# Mutating a minibinder against fatty acid binding protein 1-B.1

The target was fatty acid binding protein 1-B.1 from Danio: MPFSGKFELEKYEGWEEFMTAIGHQELLKKANDGKTQFEIQENGNDYCLTTRSGGKVLNNSFTIGQDTEIQMLSGDKVKTVVHKDGQKLKAALGNITLTWELLDENTLLITLSTADNVAYKRFSKRVA

The starting design was a 64-residue minibinder: DPEEEELMKQLSPEDREIVRAFRRFAKRTGIEMAKIYLNIAFDFGSPALYNILVIVKRILKLQQ

Structure prediction before any mutation:
């Protein structure tokens, strides 16, 4: 199952639990279920991710196993390394684990997890 | 300080309290980790947090 494609956010779970776990209860506004789109281009170990959300476009490119800086929508950059294990990509954002996983041909799961395994899960549907 | 006060005046009372709470959080956790959490809350959470994110970053980023 290739990662390459376009995906739109369909549903999410665990937002309030995740925000509580990281100590950010005051930011417990509901996660917005607006049109967030992800585009992934996979070429060997090279990845180009495009995120479109709230009228903003964010591009990130990385190679598996190599040091990189991931740019957030705010413009802030986080140093990490993206690793691949089968149909799962993993990166650390500080003490938070970010994963991208193809659950099937049409479902991309993005998960943010604390060290204590509190997870925020975002399910996106392939649209192209 | 005067720049911070002007930015705070642009916020609702609720949003001002959120900024103050985040400053306390950053003091406990360290500013770099707090920035990561805030970016996660915006990128993967709510676009409505954008104005708060901008103001918090300016208050916390008075050095770099």
């Amino acid at each position: 199952m290739p990662f390459s494609g376009k995906f739109e956010l369909e549903k999410y779970e665990g937002w309030e639990e995740f925000m509580t776990a990281i100590g950010h209860q005051e930011l417990l506004k509901k996660a917005n279920d607006g049109k967030t789109q992800f585009e992934i281009q996979e070429n060997g170990n090279d990845y180009c991710l495009t995120t479109r959300s709230g009228g903003k476009v964010l591009n990130n490119s990385f190679t598996i196993g190599q040091d990189t800086e991931i740019q957030m929508l705010s413009g802030d950059k986080v140093k990490t390394v993206v690793h691949k294990d089968g149909q799962k990509l993993k990166a650390a954002l500080g003490n938070i684990t970010l994963t991208w996983e193809l659950l099937d041909e049409n479902t991309l799961l993005i998960t943010l997890s604390t060290a204590d395994n509190v997870a925020y899960k975002r399910f996106s549907k392939r649209v192209a | 300080d005067p720049e911070e006060e002007e930015l705070m005046k642009q916020l609702s009372p609720e949003d001002r309290e959120i900024v103050r709470a985040f400053r306390r959080f950053a003091k406990r956790t360290g500013i770099e980790m707090a920035k990561i959490y805030l970016n996660i809350a915006f990128d993967f959470g709510s676009p409505a947090l954008y104005n708060i994110l901008v103001i918090v970053k300016r208050i916390l980023k008075l050095q770099q």

The site combined the target's helical residues, including F18, I22 and L27, with strands and loops bearing M72, L73, L93, I96 and L112. The binder's helix 3 lay against many of these hydrophobic side chains, while helices 2 and 4 reached more polar positions such as H24, E26 and D76.

None of these binders was made or assayed, so every structure and outcome here was computed. Each step mutated the incumbent, the best design so far, and was judged against it.

## Step 1: A41K

The binder's A41, in helix 3, rested against target M19. Lysine there was predicted to be tolerated, and the incumbent stayed. It kept M19 and also reached target W15, but burying part of a charged side chain may have offset the extra packing.

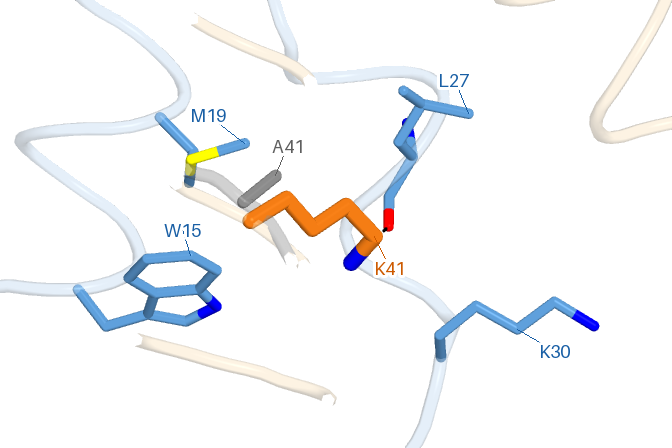
A41K with target W15 and M19, showing the old side chain in gray, the new one in orange and target residues in blue. Here and below, any dashes link polar atoms that lie close in one sampled model; some don't hold up in repeat predictions, and the text doesn't count them.

## Step 2: S46P + Y50F

The binder's S46, in the loop before helix 4, grazed target K30 and N32, while Y50 in that helix lay against target K56. The pair was predicted to be advantageous and became the incumbent. P46 packed against target W15, A31 and N32, and F50 kept the K56 contact. Proline may have stiffened the loop while adding nonpolar surface, although neither mutation was tried alone.

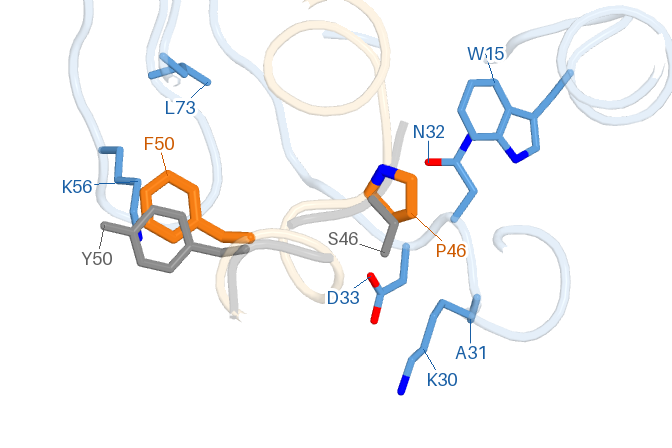
S46P + Y50F with target W15, A31, N32 and K56.

## Step 3: F44M

At the end of helix 3, the binder's F44 touched target L98 and L112, and its backbone hydrogen-bonded to target Y120 and R122. Methionine was expected to hurt binding and was dropped. It preserved those hydrogen bonds and packed on L112 and R122, but lost L98. A broad, rigid ring probably filled this space better than a flexible chain.

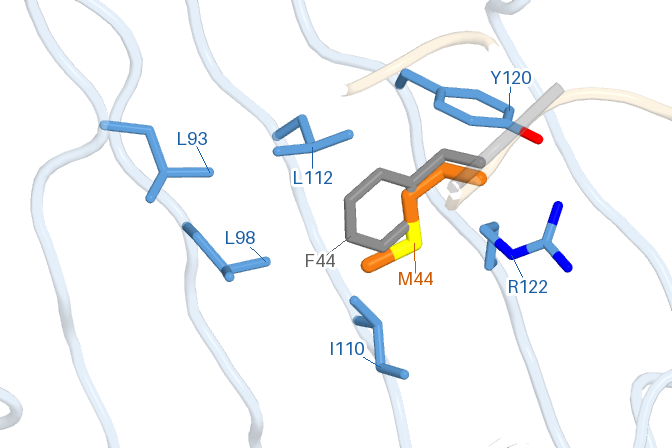
F44M with target L98, L112, Y120 and R122.

## Step 4: N39Q

The binder's N39, in helix 3, packed against target M72 and D76 and hydrogen-bonded to S74 and D76. Lengthening it to glutamine was predicted to be damaging. Only the M72 contact survived, suggesting that one extra methylene carried the amide out of register with both partners.

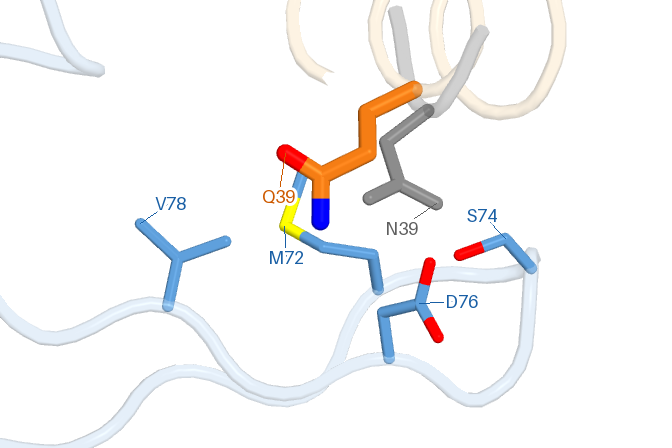
N39Q with target M72, S74 and D76.

## Step 5: D43E

One turn along, the binder's D43 touched target M72 and L73 and hydrogen-bonded to the L73 backbone. The prediction was that glutamate would hurt. It kept all these contacts, so they did not explain the result, though neighbouring binder F42 lost its hold on L73.

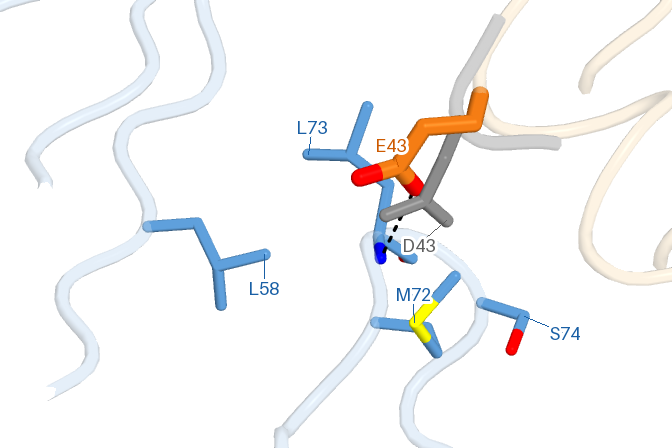
D43E with target M72 and L73.

## Step 6: P46A + P47A + L53Y + K57N

The binder's P46 lay against target W15, A31 and N32, and P47 against G34 and G54. Further along helix 4, L53 touched target L27, while K57 bonded to the target's S74 backbone and formed a salt bridge with D76. Together, the mutations were predicted to be damaging. Both alanines barely reached the target, Y53 moved to S74, and N57 had no lasting partner. Losing the prolines' packing and rigidity was one plausible cause among several.

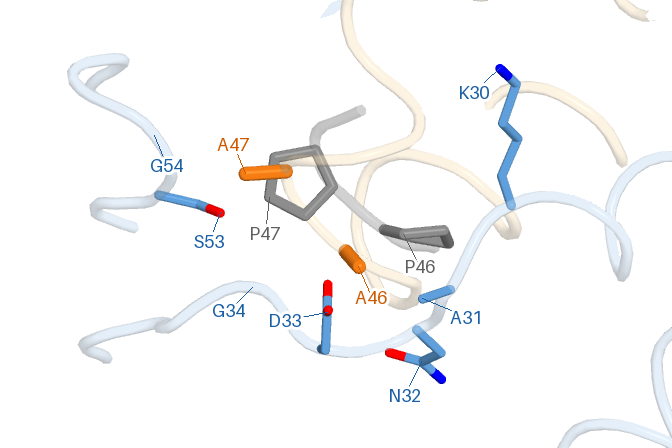
P46A + P47A with target A31, N32, G34 and G54.

## Step 7: I36V

In the incumbent, I36 of helix 3 touched target G94. Trimming it to valine was expected to help, and this variant took over. V36 packed against target L93 and I96, so the smaller branched side chain may have let the helix settle against these hydrophobic residues.

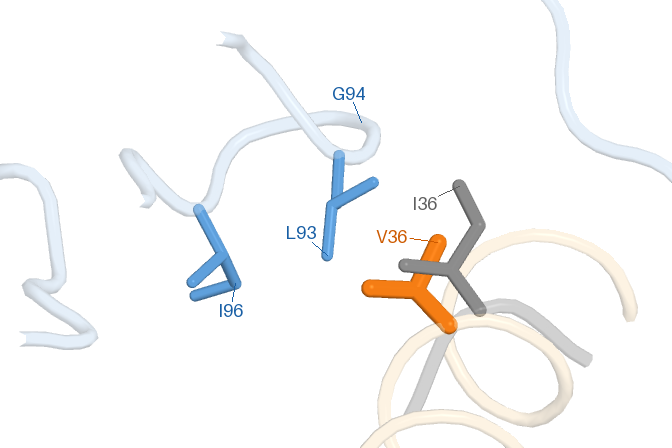
I36V with target L93, G94 and I96.

## Step 8: L49M

The binder's L49, in helix 4, leaned on target K30. Methionine was predicted to be severely damaging and was discarded. It kept K30 and added target L27, while helix 2 exchanged several contacts. These shifts gave no clear account of so large a loss.

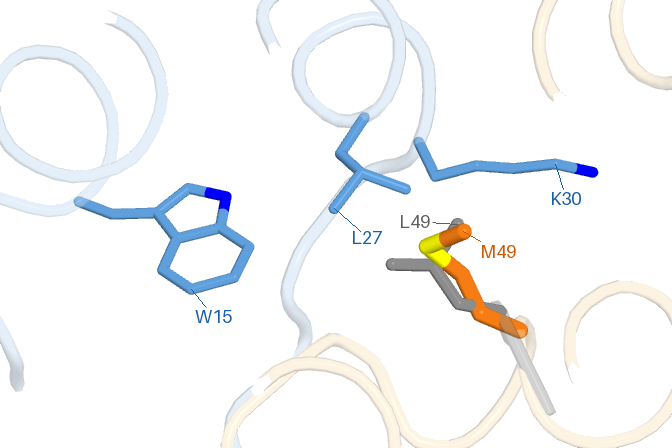
L49M with target L27 and K30.

## Step 9: M33Q + I40K + A41E + G45N

In helix 3, the binder's M33 touched target N95, I40 nestled among F18, I96 and L112, and A41 grazed W15 and M19. Loop residue G45 just reached target W15. The set was expected to hurt badly, and the complex could not be modelled with confidence. Placing lysine in a hydrophobic pocket was the likeliest cause, but the other three mutations could have contributed.

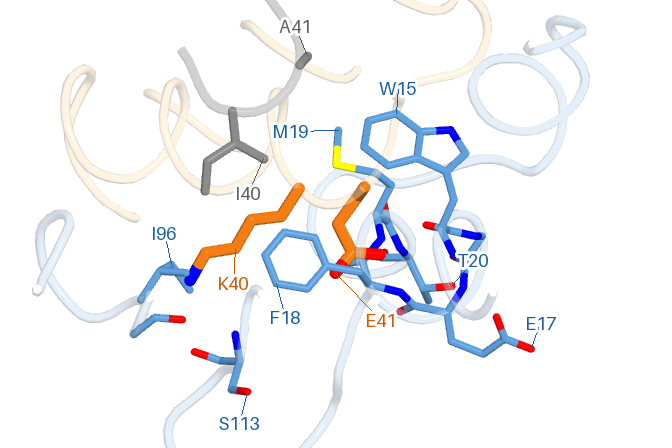
I40K + A41E, laid onto the earlier design's pose, with target W15, F18, M19 and I96.

## Step 10: F25T

The binder's F25, in helix 2, covered target A21 and I22. Threonine was predicted to be advantageous and was carried forward. It hydrogen-bonded to target H24, and binder R28 shifted its hydrogen bond from the target's A21 backbone to that of I22. A small polar group apparently suited this edge better than a large ring.

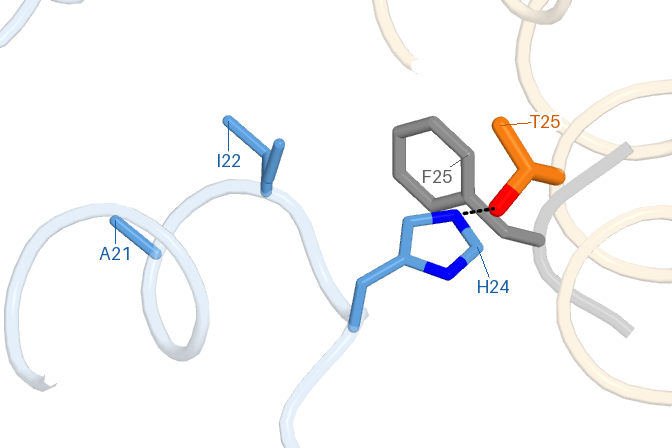
F25T with target A21, I22 and H24.

## Step 11: E14F + F22Y

In helix 2, the binder's E14 had no stable partner, and F22 packed against target H24 and L27. This pair was predicted to be strongly damaging. Although F14 spread across target E26, L27, K29 and K30, Y22 scarcely met H24, and binder T25 lost its hydrogen bond. Either mutation might have pushed helix 2 out of place.

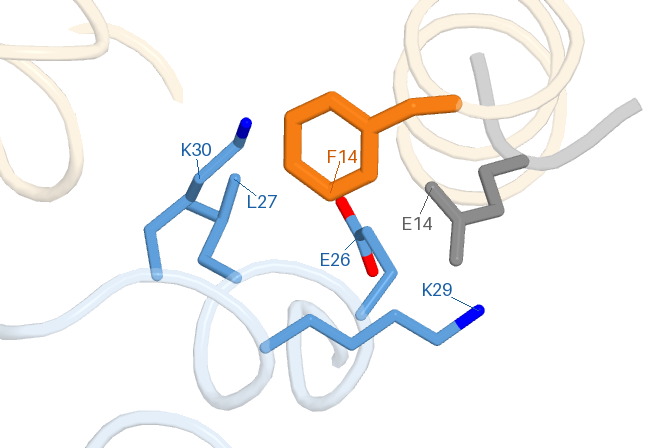
E14F with target E26, L27, K29 and K30.

## Step 12: E14R + Y37P + A48S + K57H

The binder's E14 was still unpartnered, Y37 in helix 3 touched target I22 and I96, A48 grazed target K30, and K57 bonded to S74 and D76. The combination was expected to hurt. R14 and S48 made little or no contact, H57 hydrogen-bonded to D76, and P37 traded I96 for target H24. Proline lacks the backbone NH that a helix needs, making it a reasonable but unproven suspect.

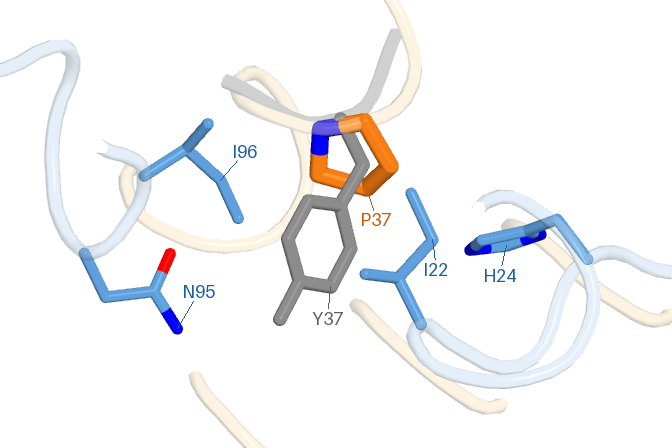
Y37P with target I22, H24 and I96.

## Step 13: F22E

This step changed only the binder's F22, which lay against target H24 and L27. Glutamate was predicted to be damaging. It retained both neighbours and hydrogen-bonded to H24, but binder T25 lost its own bond to that histidine. A carboxylate was probably a poor replacement for a nonpolar ring beside leucine.

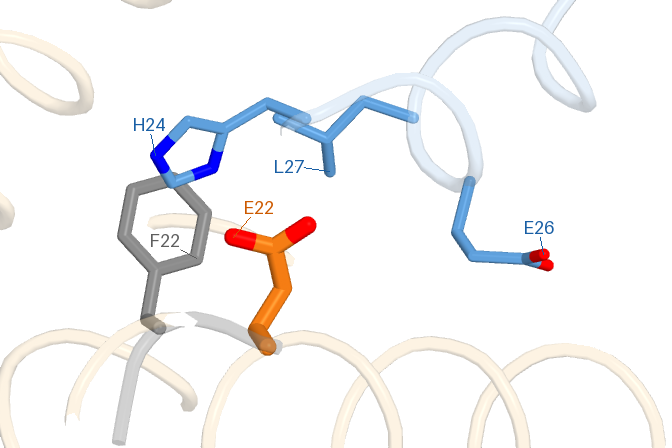
F22E with target H24, E26 and L27.

## Step 14: K27R

The binder's K27, in helix 2, made no persistent contact with the target. Arginine was predicted to be neutral, leaving the incumbent in place. It also found no partner, as might be expected of a charge-preserving swap away from the interface.

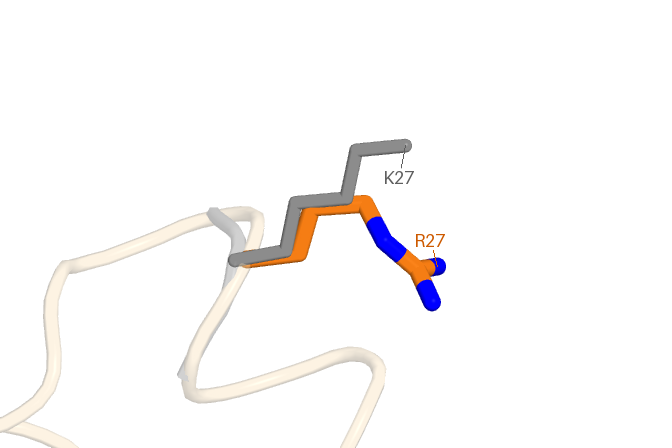
K27R, with no target residue close enough to be drawn.

## Step 15: F42N

The binder's F42, in helix 3, packed against target L73 and S74. Asparagine was expected to hurt binding and was not kept. It only brushed those residues, presumably being too short and polar to cover the leucine.

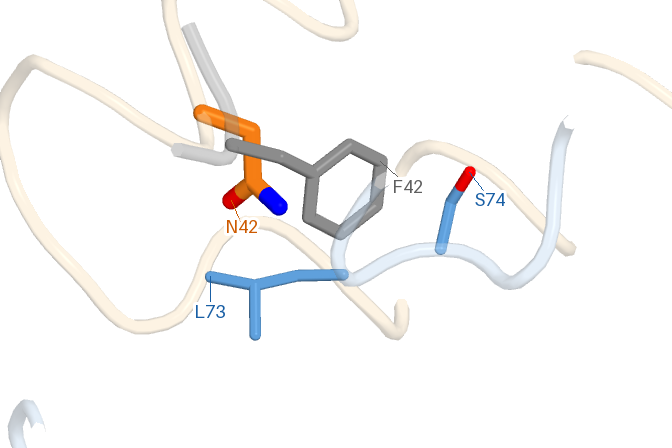
F42N with target L73 and S74.

## Step 16: A21S + R23I + M33R + V56A

The binder's A21, in helix 2, touched target E26, and M33 touched target G94 and N95. Binder R23 and V56 had no regular partners. The four together were predicted to be advantageous and gave a new incumbent. S21 stayed on E26, R33 kept only N95, and I23 and A56 remained unengaged. Elsewhere, binder D15 regained a salt bridge with target K30, while T25 exchanged its hydrogen bond to H24 for packing. These contacts neither clearly explained the gain nor singled out one mutation.

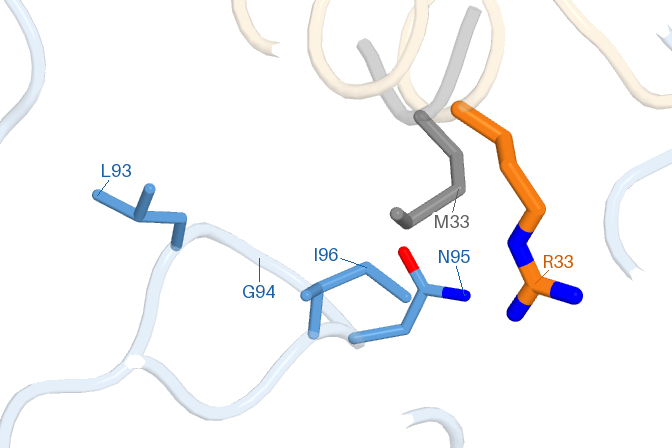
M33R with target G94 and N95.

## Step 17: K57Q

The binder's K57 still hydrogen-bonded to the target's S74 backbone and paired with D76. Glutamine was predicted to be tolerated, without displacing the incumbent. It kept the hydrogen bond and gave up the salt bridge, suggesting that the charge pair contributed little.

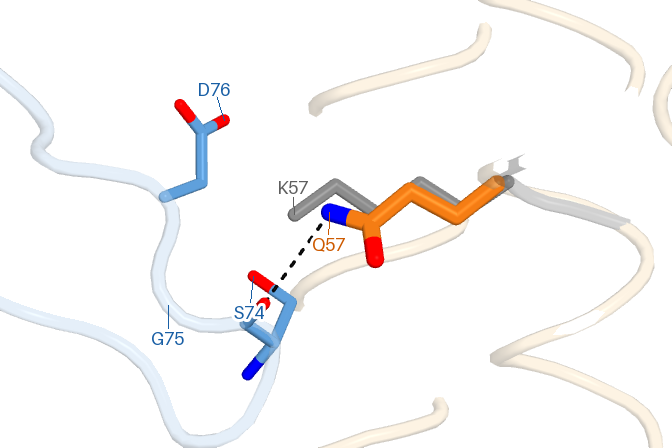
K57Q with target S74 and D76.

## Step 18: K57E

Here the same lysine, bonded to target S74 and D76, became glutamate. Even charge reversal was predicted to be tolerated, and the incumbent stood. E57 lost both bonds and merely skimmed S74. Surrounding water may have made these interactions dispensable.

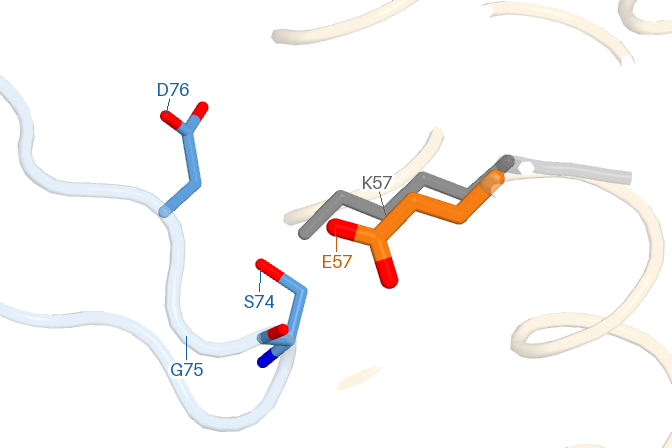
K57E with target S74 and D76.

## The final design

The overall best came from step 16 and carried A21S + R23I + F25T + M33R + I36V + S46P + Y50F + V56A. It was predicted to be far better than the start, with a confidently modelled interface.

Its sequence was: DPEEEELMKQLSPEDREIVRSFIRTAKRTGIERAKVYLNIAFDFGPPALFNILVIAKRILKLQQ

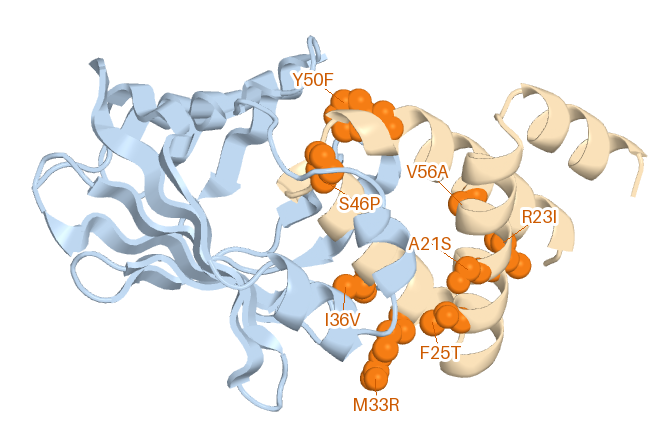
The final complex, with the target in pale blue, the binder in pale orange and side chains that differ from the start as orange spheres.

## What this target wants from a binder

The predictions favored a largely hydrophobic helix 3: a compact valine at 36 beside target L93, and phenylalanines at 42 over L73 and at 44 against L98 and L112. Among them, short polar side chains did better than their longer relatives, with N39 bonding to target S74 and D76, and D43 to the L73 backbone. Binder I40 and Y37 also looked worth keeping, though both were changed only in groups.

Around this core, the models favored binder F22 against target H24 and L27, a small polar residue at 25, and leucine at 49. Prolines at 46 and 47 appeared to suit the turn into helix 4, again on grouped evidence. Position 57 accepted positive, neutral or negative side chains.

The mutations to avoid were those lengthening 39 or 43, removing the rings at 22, 42 or 44, or putting methionine at 49. Charge at 40 and proline at 37 were also suspect. Extra contacts alone did not guarantee better predicted binding.